The starting design is a 119-residue nanobody modelled against a bacterial acylphosphatase. Its CDR2 loop lies along an exposed strand of the target, while CDR3 rests on a neighbouring helix. All structures and binding effects here are computed, not measured.

Target sequence: MKKELSAIVSGRVQGVGFRYFICRKARTLNVFGWVKNRPDGKVEALIAGEEVDLERMSFELRQGPSGSRVDECELVWKPYTQSFTSFKVMH

Starting nanobody: QVQLVESGGGLVQAGGSLRLSCAASGSISDNSIMGWYRQAPGKQRELVAAIGGGRFISYADSVKGRFTISRDNAKNTVYLQMNSLKPGDTAVYYCNLRLDPSPLGPHYWGQGTQVTVSS

Predicted complex (target, then binder):
């Protein structure tokens, strides 16, 4: 079943390759959407795909890349309402 | 081996509140994921909320802002504070435990507790 996963990640998560880490994982898992840095220092993502693949993405969001520290990760599971064709790093 | 004991369900009028508890017996790590799923008659079981390590929190969109999950690691207990209840929240609520936070780790389930929200 397809879903959307909205994520907000806090900690040492900007300037450490977090967005590119998530983008690489998303492409490997064939899930789509976007990830961006927020002005408040957090990372925000919206990810769409099969629920099982989004669960794997949620694990990756909690881990982060080497050099990051994830202090808090808040996830919201939403109905699938959008059709994305790629995964983008947003600015 | 691991047993989950839920409590706190019941009958409440729309707009009311309930607090669910679930205690895990046995040895569990702080990295384990505890949470709540619900199932209404004729529907699939769905995630309500989950918490791992005390700061990694998931909600279903339908409950975000109304329900709050929390965990007492010393007691191996997860709580669900349910506010602004609606008839659509009527379901059996199941406590869930994942000892291994990986996506492939097994789920352990409680017996379920009935929540009924009257209009």
């Amino acid at each position: 079943m397809k879903k959307e996963l909205s994520a907000i990640v806090s900690g040492r998560v900007q300037g450490v390759g977090f967005r590119y880490f998530i983008c690489r994982k998303a492409r490997t898992l064939n899930v789509f959407g976007w990830v961006k840095n927020r002005p408040d220092g957090k990372v925000e993502a919206l990810i769409a795909g099969e629920e099982v693949d989004l669960e794997r993405m949620s694990f990756e969001l909690r881990q982060g890349p080497s050099g990051s520290r994830v202090d808090e990760c808040e996830l919201v599971w939403k109905p699938y309402t959008q059709s994305f064709t790629s995964f983008k790093v947003m600015h | 081996q691991v047993q989950l004991v839920e409590s706190g369900g019941g009958l409440v009028q729309a707009g009311g509140s309930l607090r669910l508890s679930c205690a895990a017996s046995g040895s569990i790590s702080d990295n384990s994921i505890m949470g709540w799923y619900r199932q209404a008659p004729g529907k699939q079981r769905e995630l309500v909320a989950a918490i791992g390590g005390g700061r990694f929190i998931s909600y279903a969109d339908s409950v975000k802002g109304r329900f709050t999950i929390s965990r007492d690691n010393a007691k191996n207990t997860v709580y669900l504070q349910m506010n602004s209840l609606k008839p659509g929240d009527t379901a059996v609520y199941y406590c869930n435990l994942r000892l291994d936070p990986s996506p492939l780790g097994p789920h352990y389930w409680g017996q379920g507790t009935q929540v009924t929200v009257s209009s």

Numbering runs sequentially along each chain rather than by an antibody scheme. The binder's Arg55, Ile57, Tyr59 and Asp61 make backbone hydrogen bonds to target Cys73, Leu75 and Trp77, much as strands pair in a sheet. Binder Phe56 packs against target Arg62, Val70 and Cys73, and binder Pro103 against target Arg56 and Phe59.

Every replacement is in the binder. Each variant is built on and compared with the template, the best design so far.

## Variant 1

Does Ser58→Asn/Pro101→Val help, hurt or make no difference? It hurts predicted binding badly, leaving no reliable pose. In CDR2, Ser58 hydrogen-bonds to target Trp77, and in CDR3, Pro101 grazes target Phe59. Asparagine may be too long to reproduce that bond, while valine gives up proline's rigidity.

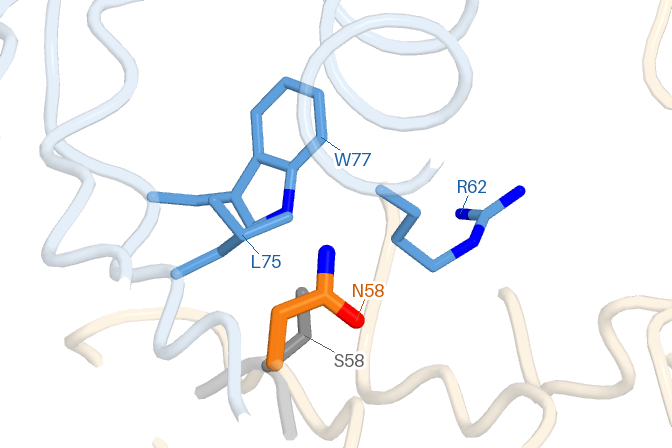
Ser58→Asn beside target Arg62, Leu75 and Trp77, with the old side chain gray, the new one orange and target residues blue. Dashes in these pictures mark polar contacts in a single prediction; the text goes by what most predictions agree on, which may be fewer bonds.

## Variant 2

Will Phe56→Glu/Tyr59→Val/Ser102→Tyr let the binder engage the target more strongly? No, far less strongly in the prediction, with no convincing placement. Glutamate puts a charge where Phe56 packs, valine shrinks a strand-pairing residue, and tyrosine adds bulk where Ser102 brushes target Phe59. Any of these could be responsible.

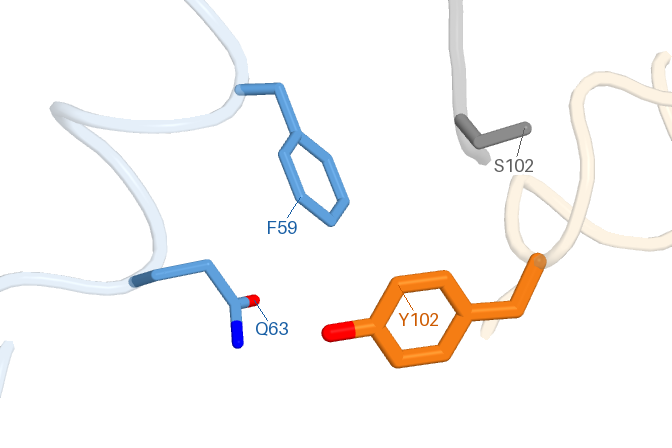
Ser102→Tyr, overlaid on the template's pose, near target Phe59 and Gln63.

## Variant 3

Is binding increased, decreased or unchanged by Ile57→Val/Pro103→Glu? Predicted binding is greatly decreased. The binder shifts, and neither position keeps a steady contact. Ile57's backbone bonds to target Cys73 and Leu75 disappear, as does Pro103's packing on the helix. Valine normally suits strands, so glutamate is the likelier, though unproven, cause.

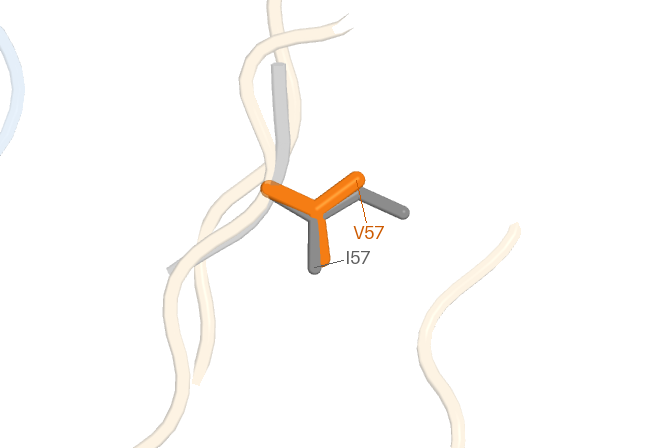
Ile57→Val, with the template overlaid on the variant's pose and no target residue close enough to draw.

## Variant 4

How would you rate Ile33→Val/Ser58→Phe? It is predicted to hurt severely, and no dependable pose emerges. Ile33, in CDR1, only skims target Arg62, so trimming it seems mild. Phenylalanine removes the hydroxyl that bonds to target Trp77 and may crowd the paired strands.

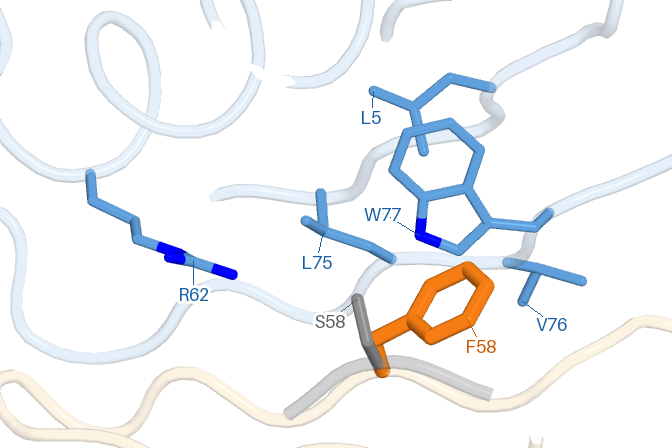
Ser58→Phe, overlaid on the template's pose, among target Leu5, Arg62, Leu75, Val76 and Trp77.

## Variant 5

Does Ser58→Gly/Pro101→Arg strengthen the binder's hold? No, the modelled hold is much weaker and the placement uncertain. Crowding at position 58 cannot explain this one. Glycine may loosen the strand, or arginine may sit poorly where proline meets target Phe59.

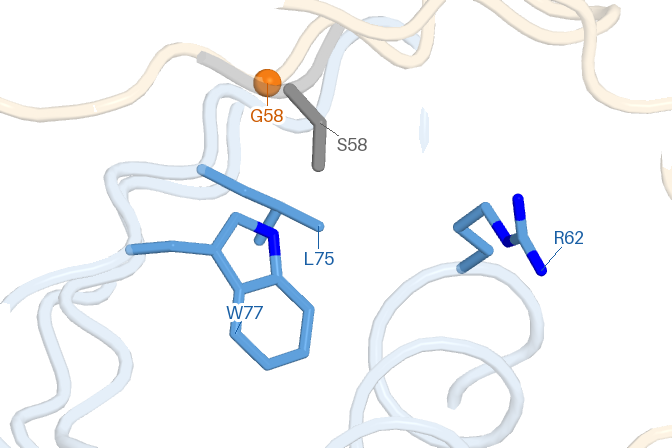
Ser58→Gly near target Arg62, Leu75 and Trp77.

## Variant 6

Does binding rise, fall or stay level with Ile33→Ser/Arg55→Phe/Tyr59→Pro? Computed binding falls sharply, with no trustworthy pose. Tyr59 pairs with target Leu75 and Trp77, and proline lacks the backbone NH that such pairing uses. The variant also removes the arginine lying against acidic target Glu72 and shortens the side chain near target Arg62.

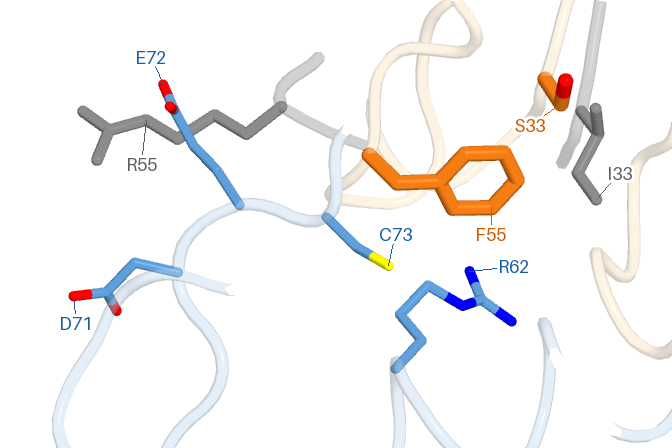
Arg55→Phe/Ile33→Ser near target Arg62, Asp71, Glu72 and Cys73.

## Variant 7

Is Ile57→Gln/Tyr59→Pro helpful, harmful or neutral? It is very harmful in the prediction, which settles on no clear pose. Both positions supply backbone bonds to the target strand. Glutamine could in principle keep them, so suspicion again falls on proline.

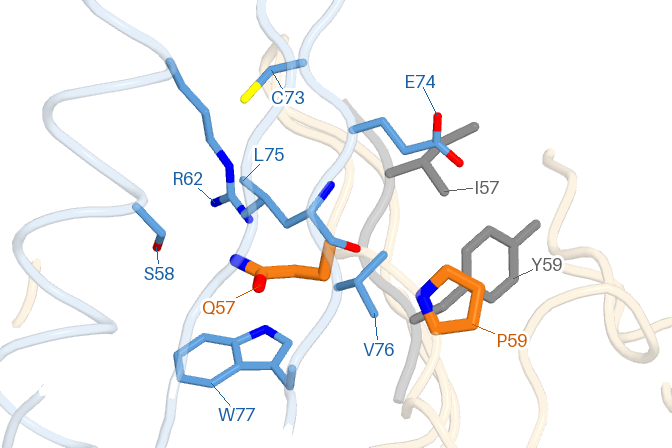
Ile57→Gln/Tyr59→Pro, overlaid on the template's pose, along target Cys73 to Trp77.

## Variant 8

Will Ile57→Glu/Ser58→Leu/Pro101→Ser tighten the interaction? No, it is expected to be far weaker, and the binder cannot be placed reliably. Glutamate brings negative charge toward an already acidic target strand, leucine cannot make serine's bond to target Trp77, and CDR3 loses a stiffening proline. Their effects cannot be separated.

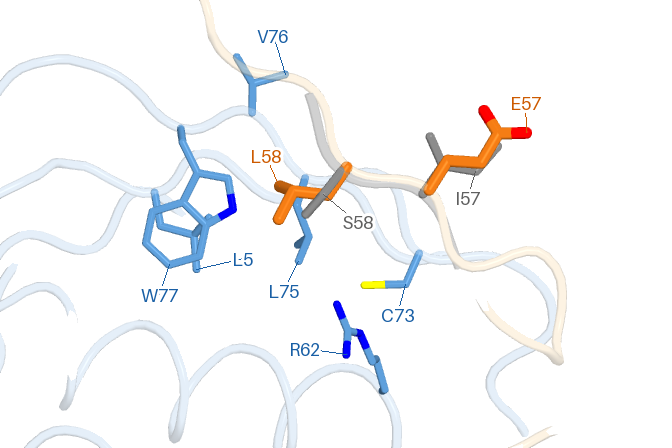
Ser58→Leu/Ile57→Glu, overlaid on the template's pose, near target Arg62, Cys73, Leu75 and Trp77.

## Variant 9

How does Phe56→Trp/Leu104→Asn change binding? It greatly decreases predicted binding and leaves the pose unresolved. Tryptophan stays aromatic but may be too large for Phe56's place against target Arg62, Val70 and Cys73. Leu104 makes only glancing contact with target Arg56, though a polar substitute could alter CDR3.

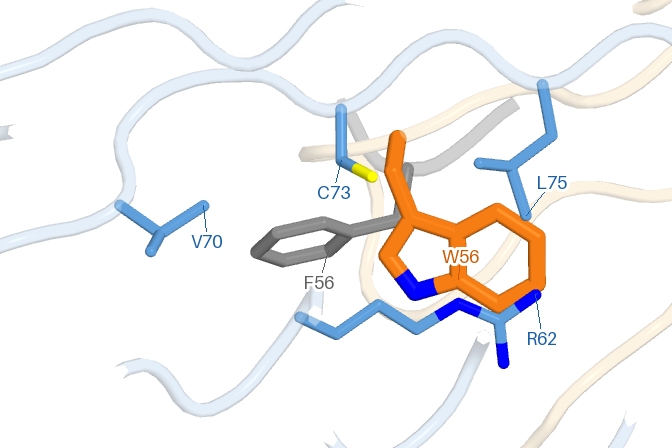
Phe56→Trp, overlaid on the template's pose, beside target Arg62, Val70, Cys73 and Leu75.

## Variant 10

Does Arg55→Lys/Ser58→Phe/Ser102→Glu help or hurt? It hurts predicted binding, and the binder adopts a different pose. Position 55 leaves target Glu72 and Cys73 to graze target Phe59. The new Phe58 packs on target Glu55, and Glu102 drifts to target Arg27 and Thr28. These contacts apparently do not make up for those lost on the strand.

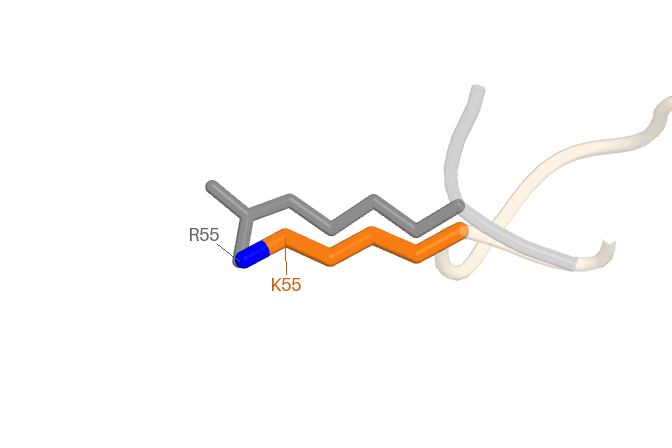
Arg55→Lys, with the template overlaid on the variant's pose and no target residue within drawing range.

## Variant 11

Does the binder engage more strongly with Arg55→Tyr/Tyr59→Gln? No, much less strongly as modelled, without a credible pose. Both new residues can form backbone bonds, so side chains probably matter too: position 55 loses its positive charge beside target Glu72, and position 59 its strand-favoring ring.

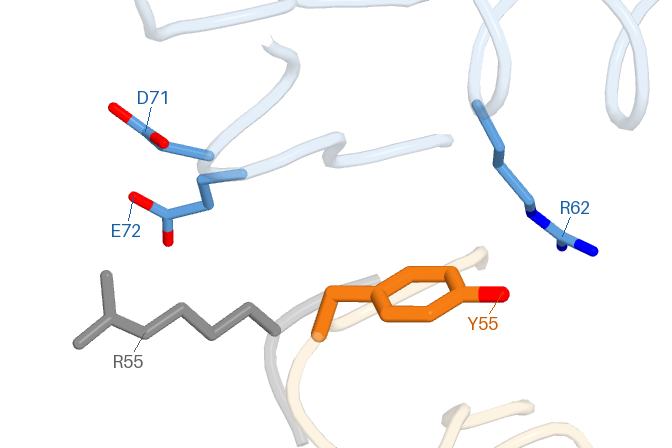
Arg55→Tyr, overlaid on the template's pose, near target Arg62, Asp71 and Glu72.

## Variant 12

Does Ile33→Val/Ser58→Arg raise binding, lower it or leave it alone? It lowers predicted binding steeply, and no firm pose is found. Arginine is far longer than the serine bonded to target Trp77 and would bring its charge near target Arg62. Valine also appears in variant 4, so it cannot be cleared.

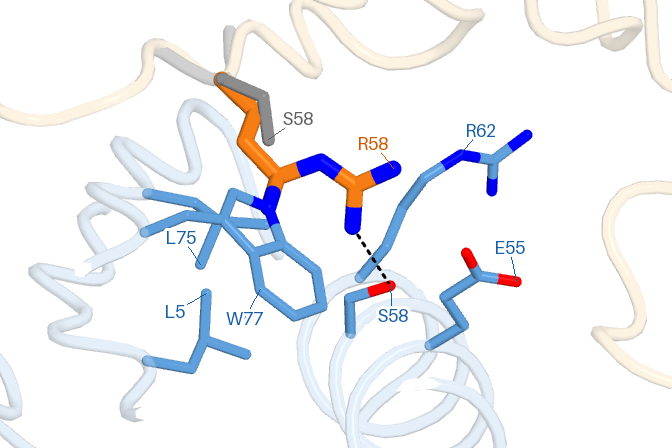
Ser58→Arg among target Glu55, Arg62, Leu75 and Trp77.

## Variant 13

How does Ile33→Thr/Ser58→Ala rate? It helps predicted binding and becomes the template. Ala58 trades the hydrogen bond to target Trp77 for packing on target Leu75, so that bond is dispensable here. A methyl group plausibly fits where larger groups crowd, without glycine's flexibility. Thr33 still just brushes target Arg62, and neither replacement can take sole credit.

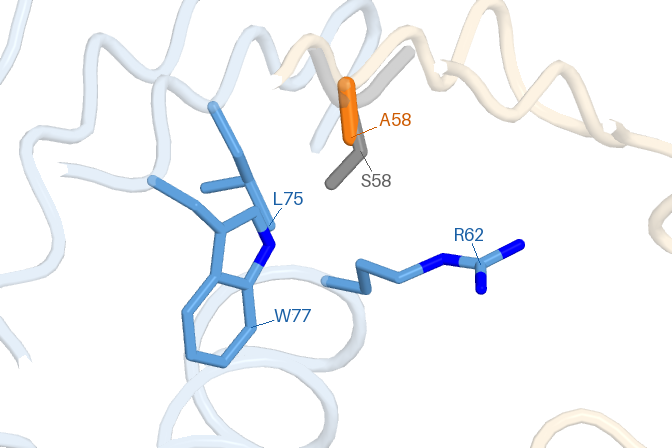
Ser58→Ala beside target Arg62, Leu75 and Trp77.

## Variant 14

Will Gly53→Pro/Pro101→Gly give stronger engagement? No, predicted engagement is weaker, so the template stands. Position 53, in CDR2, loses its light touch on target Arg62. Pro101 packs on target Phe59 in this template, whereas glycine scarcely reaches it. A new salt bridge from binder Arg98 to target Glu55 does not appear to compensate.

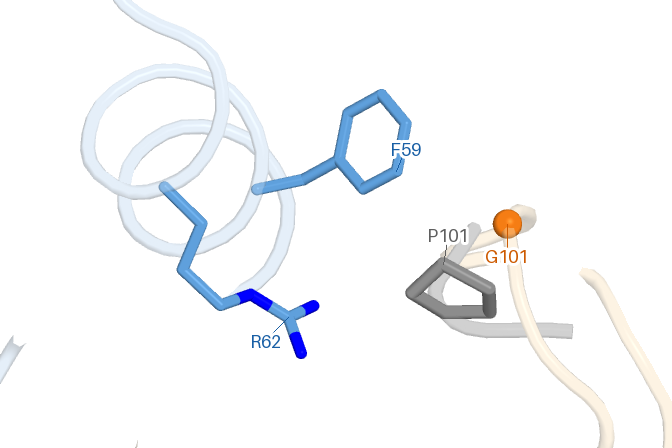
Pro101→Gly near target Phe59 and Arg62.

## Variant 15

Is binding increased, decreased or unchanged with Ile57→Phe/His107→Arg? Predicted binding is increased, and both replacements enter the template. Phe57 keeps the backbone bonds to target Cys73 and Leu75. In CDR3, His107 has no steady contact, but the longer, positively charged Arg107 forms a salt bridge with target Glu55. Binder Arg98 joins it, and binder Thr33 now hydrogen-bonds to target Arg62. These added polar contacts plausibly explain the gain.

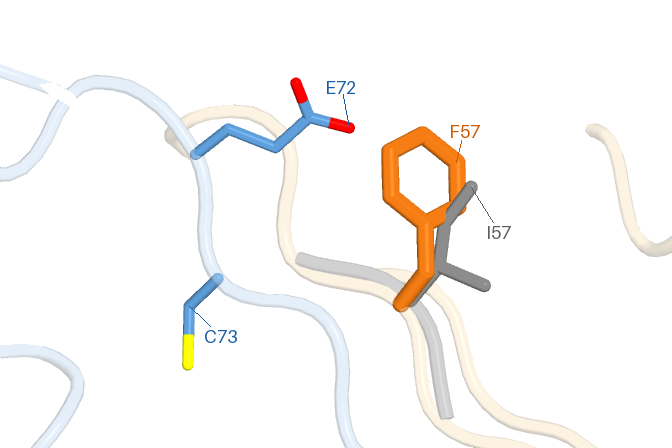
Ile57→Phe beside target Glu72 and Cys73.

## Variant 16

Does Asp30→Ser/Gly53→Pro help, hurt or do neither? It hurts in the prediction and is set aside. Position 30, in CDR1, has no steady contact before or after, and Pro53 grazes target Arg62 as glycine does. The contacts do not explain the loss.

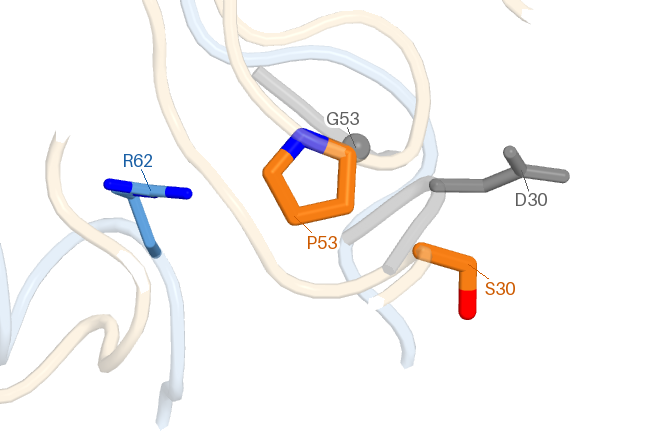
Gly53→Pro/Asp30→Ser with target Arg62.

## Variant 17

Will Gly53→Pro/Gly54→Pro/Tyr59→Phe let the binder grip more strongly? Yes, the predicted grip is stronger, and this becomes the template. Both glycines make only faint contacts, but Pro53's backbone now hydrogen-bonds to target Arg62, and Pro54 packs on target Asp71. Binder Phe59 preserves the pairing with target Leu75 and Trp77. Since Pro53 also appears in two poorer variants, its value may depend on context, perhaps on both prolines shaping the turn together.

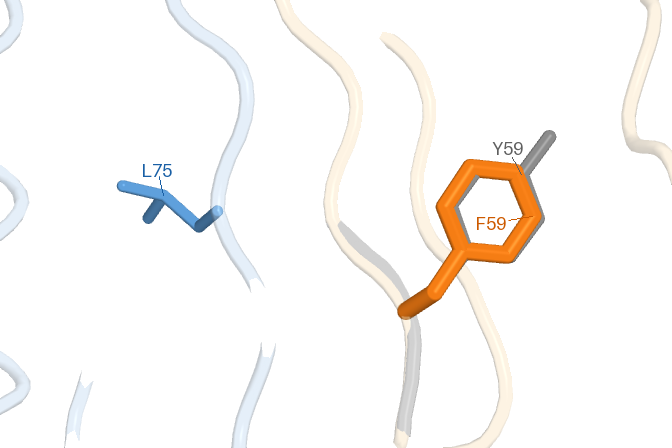
Tyr59→Phe beside target Leu75.

## Variant 18

What does Phe56→Glu/Ser102→Gln/Pro103→Phe do to binding? It decreases predicted binding greatly, and the template is kept. Glu56 retains the packing on target Arg62, Cys73 and Leu75 and adds a salt bridge to that arginine. Gln102 still grazes target Phe59, while Phe103 loses proline's contact with target Glu55.

Elsewhere, binder residues 54, 57 and 58 gain packing, but three contacts go: binder Thr33 with target Arg62, binder Pro54 with target Asp71, and binder Lys64 with target Glu74. The new salt bridge may not repay burying a charge in place of a ring.

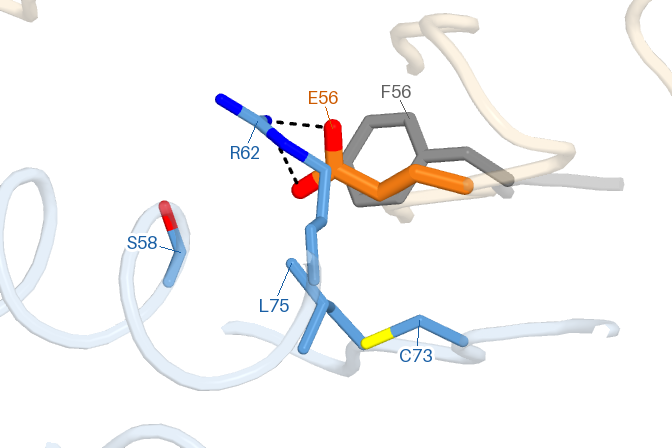
Phe56→Glu among target Ser58, Arg62, Cys73 and Leu75.

## The overall design

Variant 17 is the best design, predicted to bind far better than the start and with a confidently modelled interface. It carries Ile33→Thr/Gly53→Pro/Gly54→Pro/Ile57→Phe/Ser58→Ala/Tyr59→Phe/His107→Arg.

Final nanobody: QVQLVESGGGLVQAGGSLRLSCAASGSISDNSTMGWYRQAPGKQRELVAAIGPPRFFAFADSVKGRFTISRDNAKNTVYLQMNSLKPGDTAVYYCNLRLDPSPLGPRYWGQGTQVTVSS

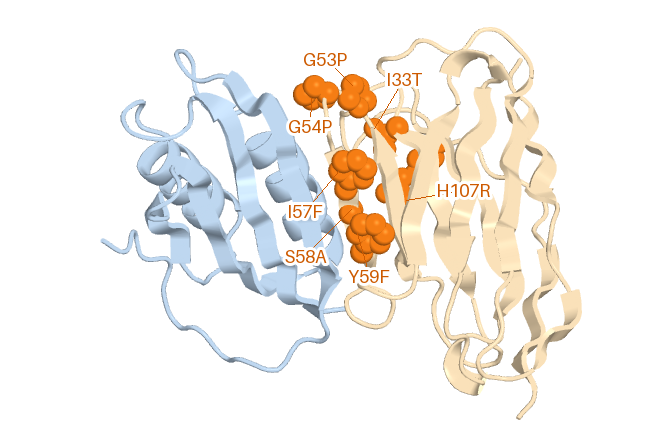
The final complex, with the target pale blue, the binder pale orange and the changed side chains as orange spheres.

The predictions favor a binder that pairs with the target strand from Cys73 to Trp77 through its own positions 55, 57, 59 and 61. They favor phenylalanine at binder positions 56, 57 and 59, a small alanine at 58, and prolines together at 53 and 54. Framework Leu47 packs on target Trp77, and CDR3 Pro101 and Pro103 cover target Phe59.

Around this core, the favored design meets the target's acids with positive side chains: binder Arg55 for Glu72, Lys64 for Glu74, and Arg98 and Arg107 for Glu55. Binder Thr33 offers target Arg62 a hydrogen bond.

The predictions argue against bulk or glycine at binder position 58, proline at 59, glutamate or tryptophan at 56, and giving up Arg55 or either CDR3 proline. Because replacements always come in groups, these preferences are inferences from combinations.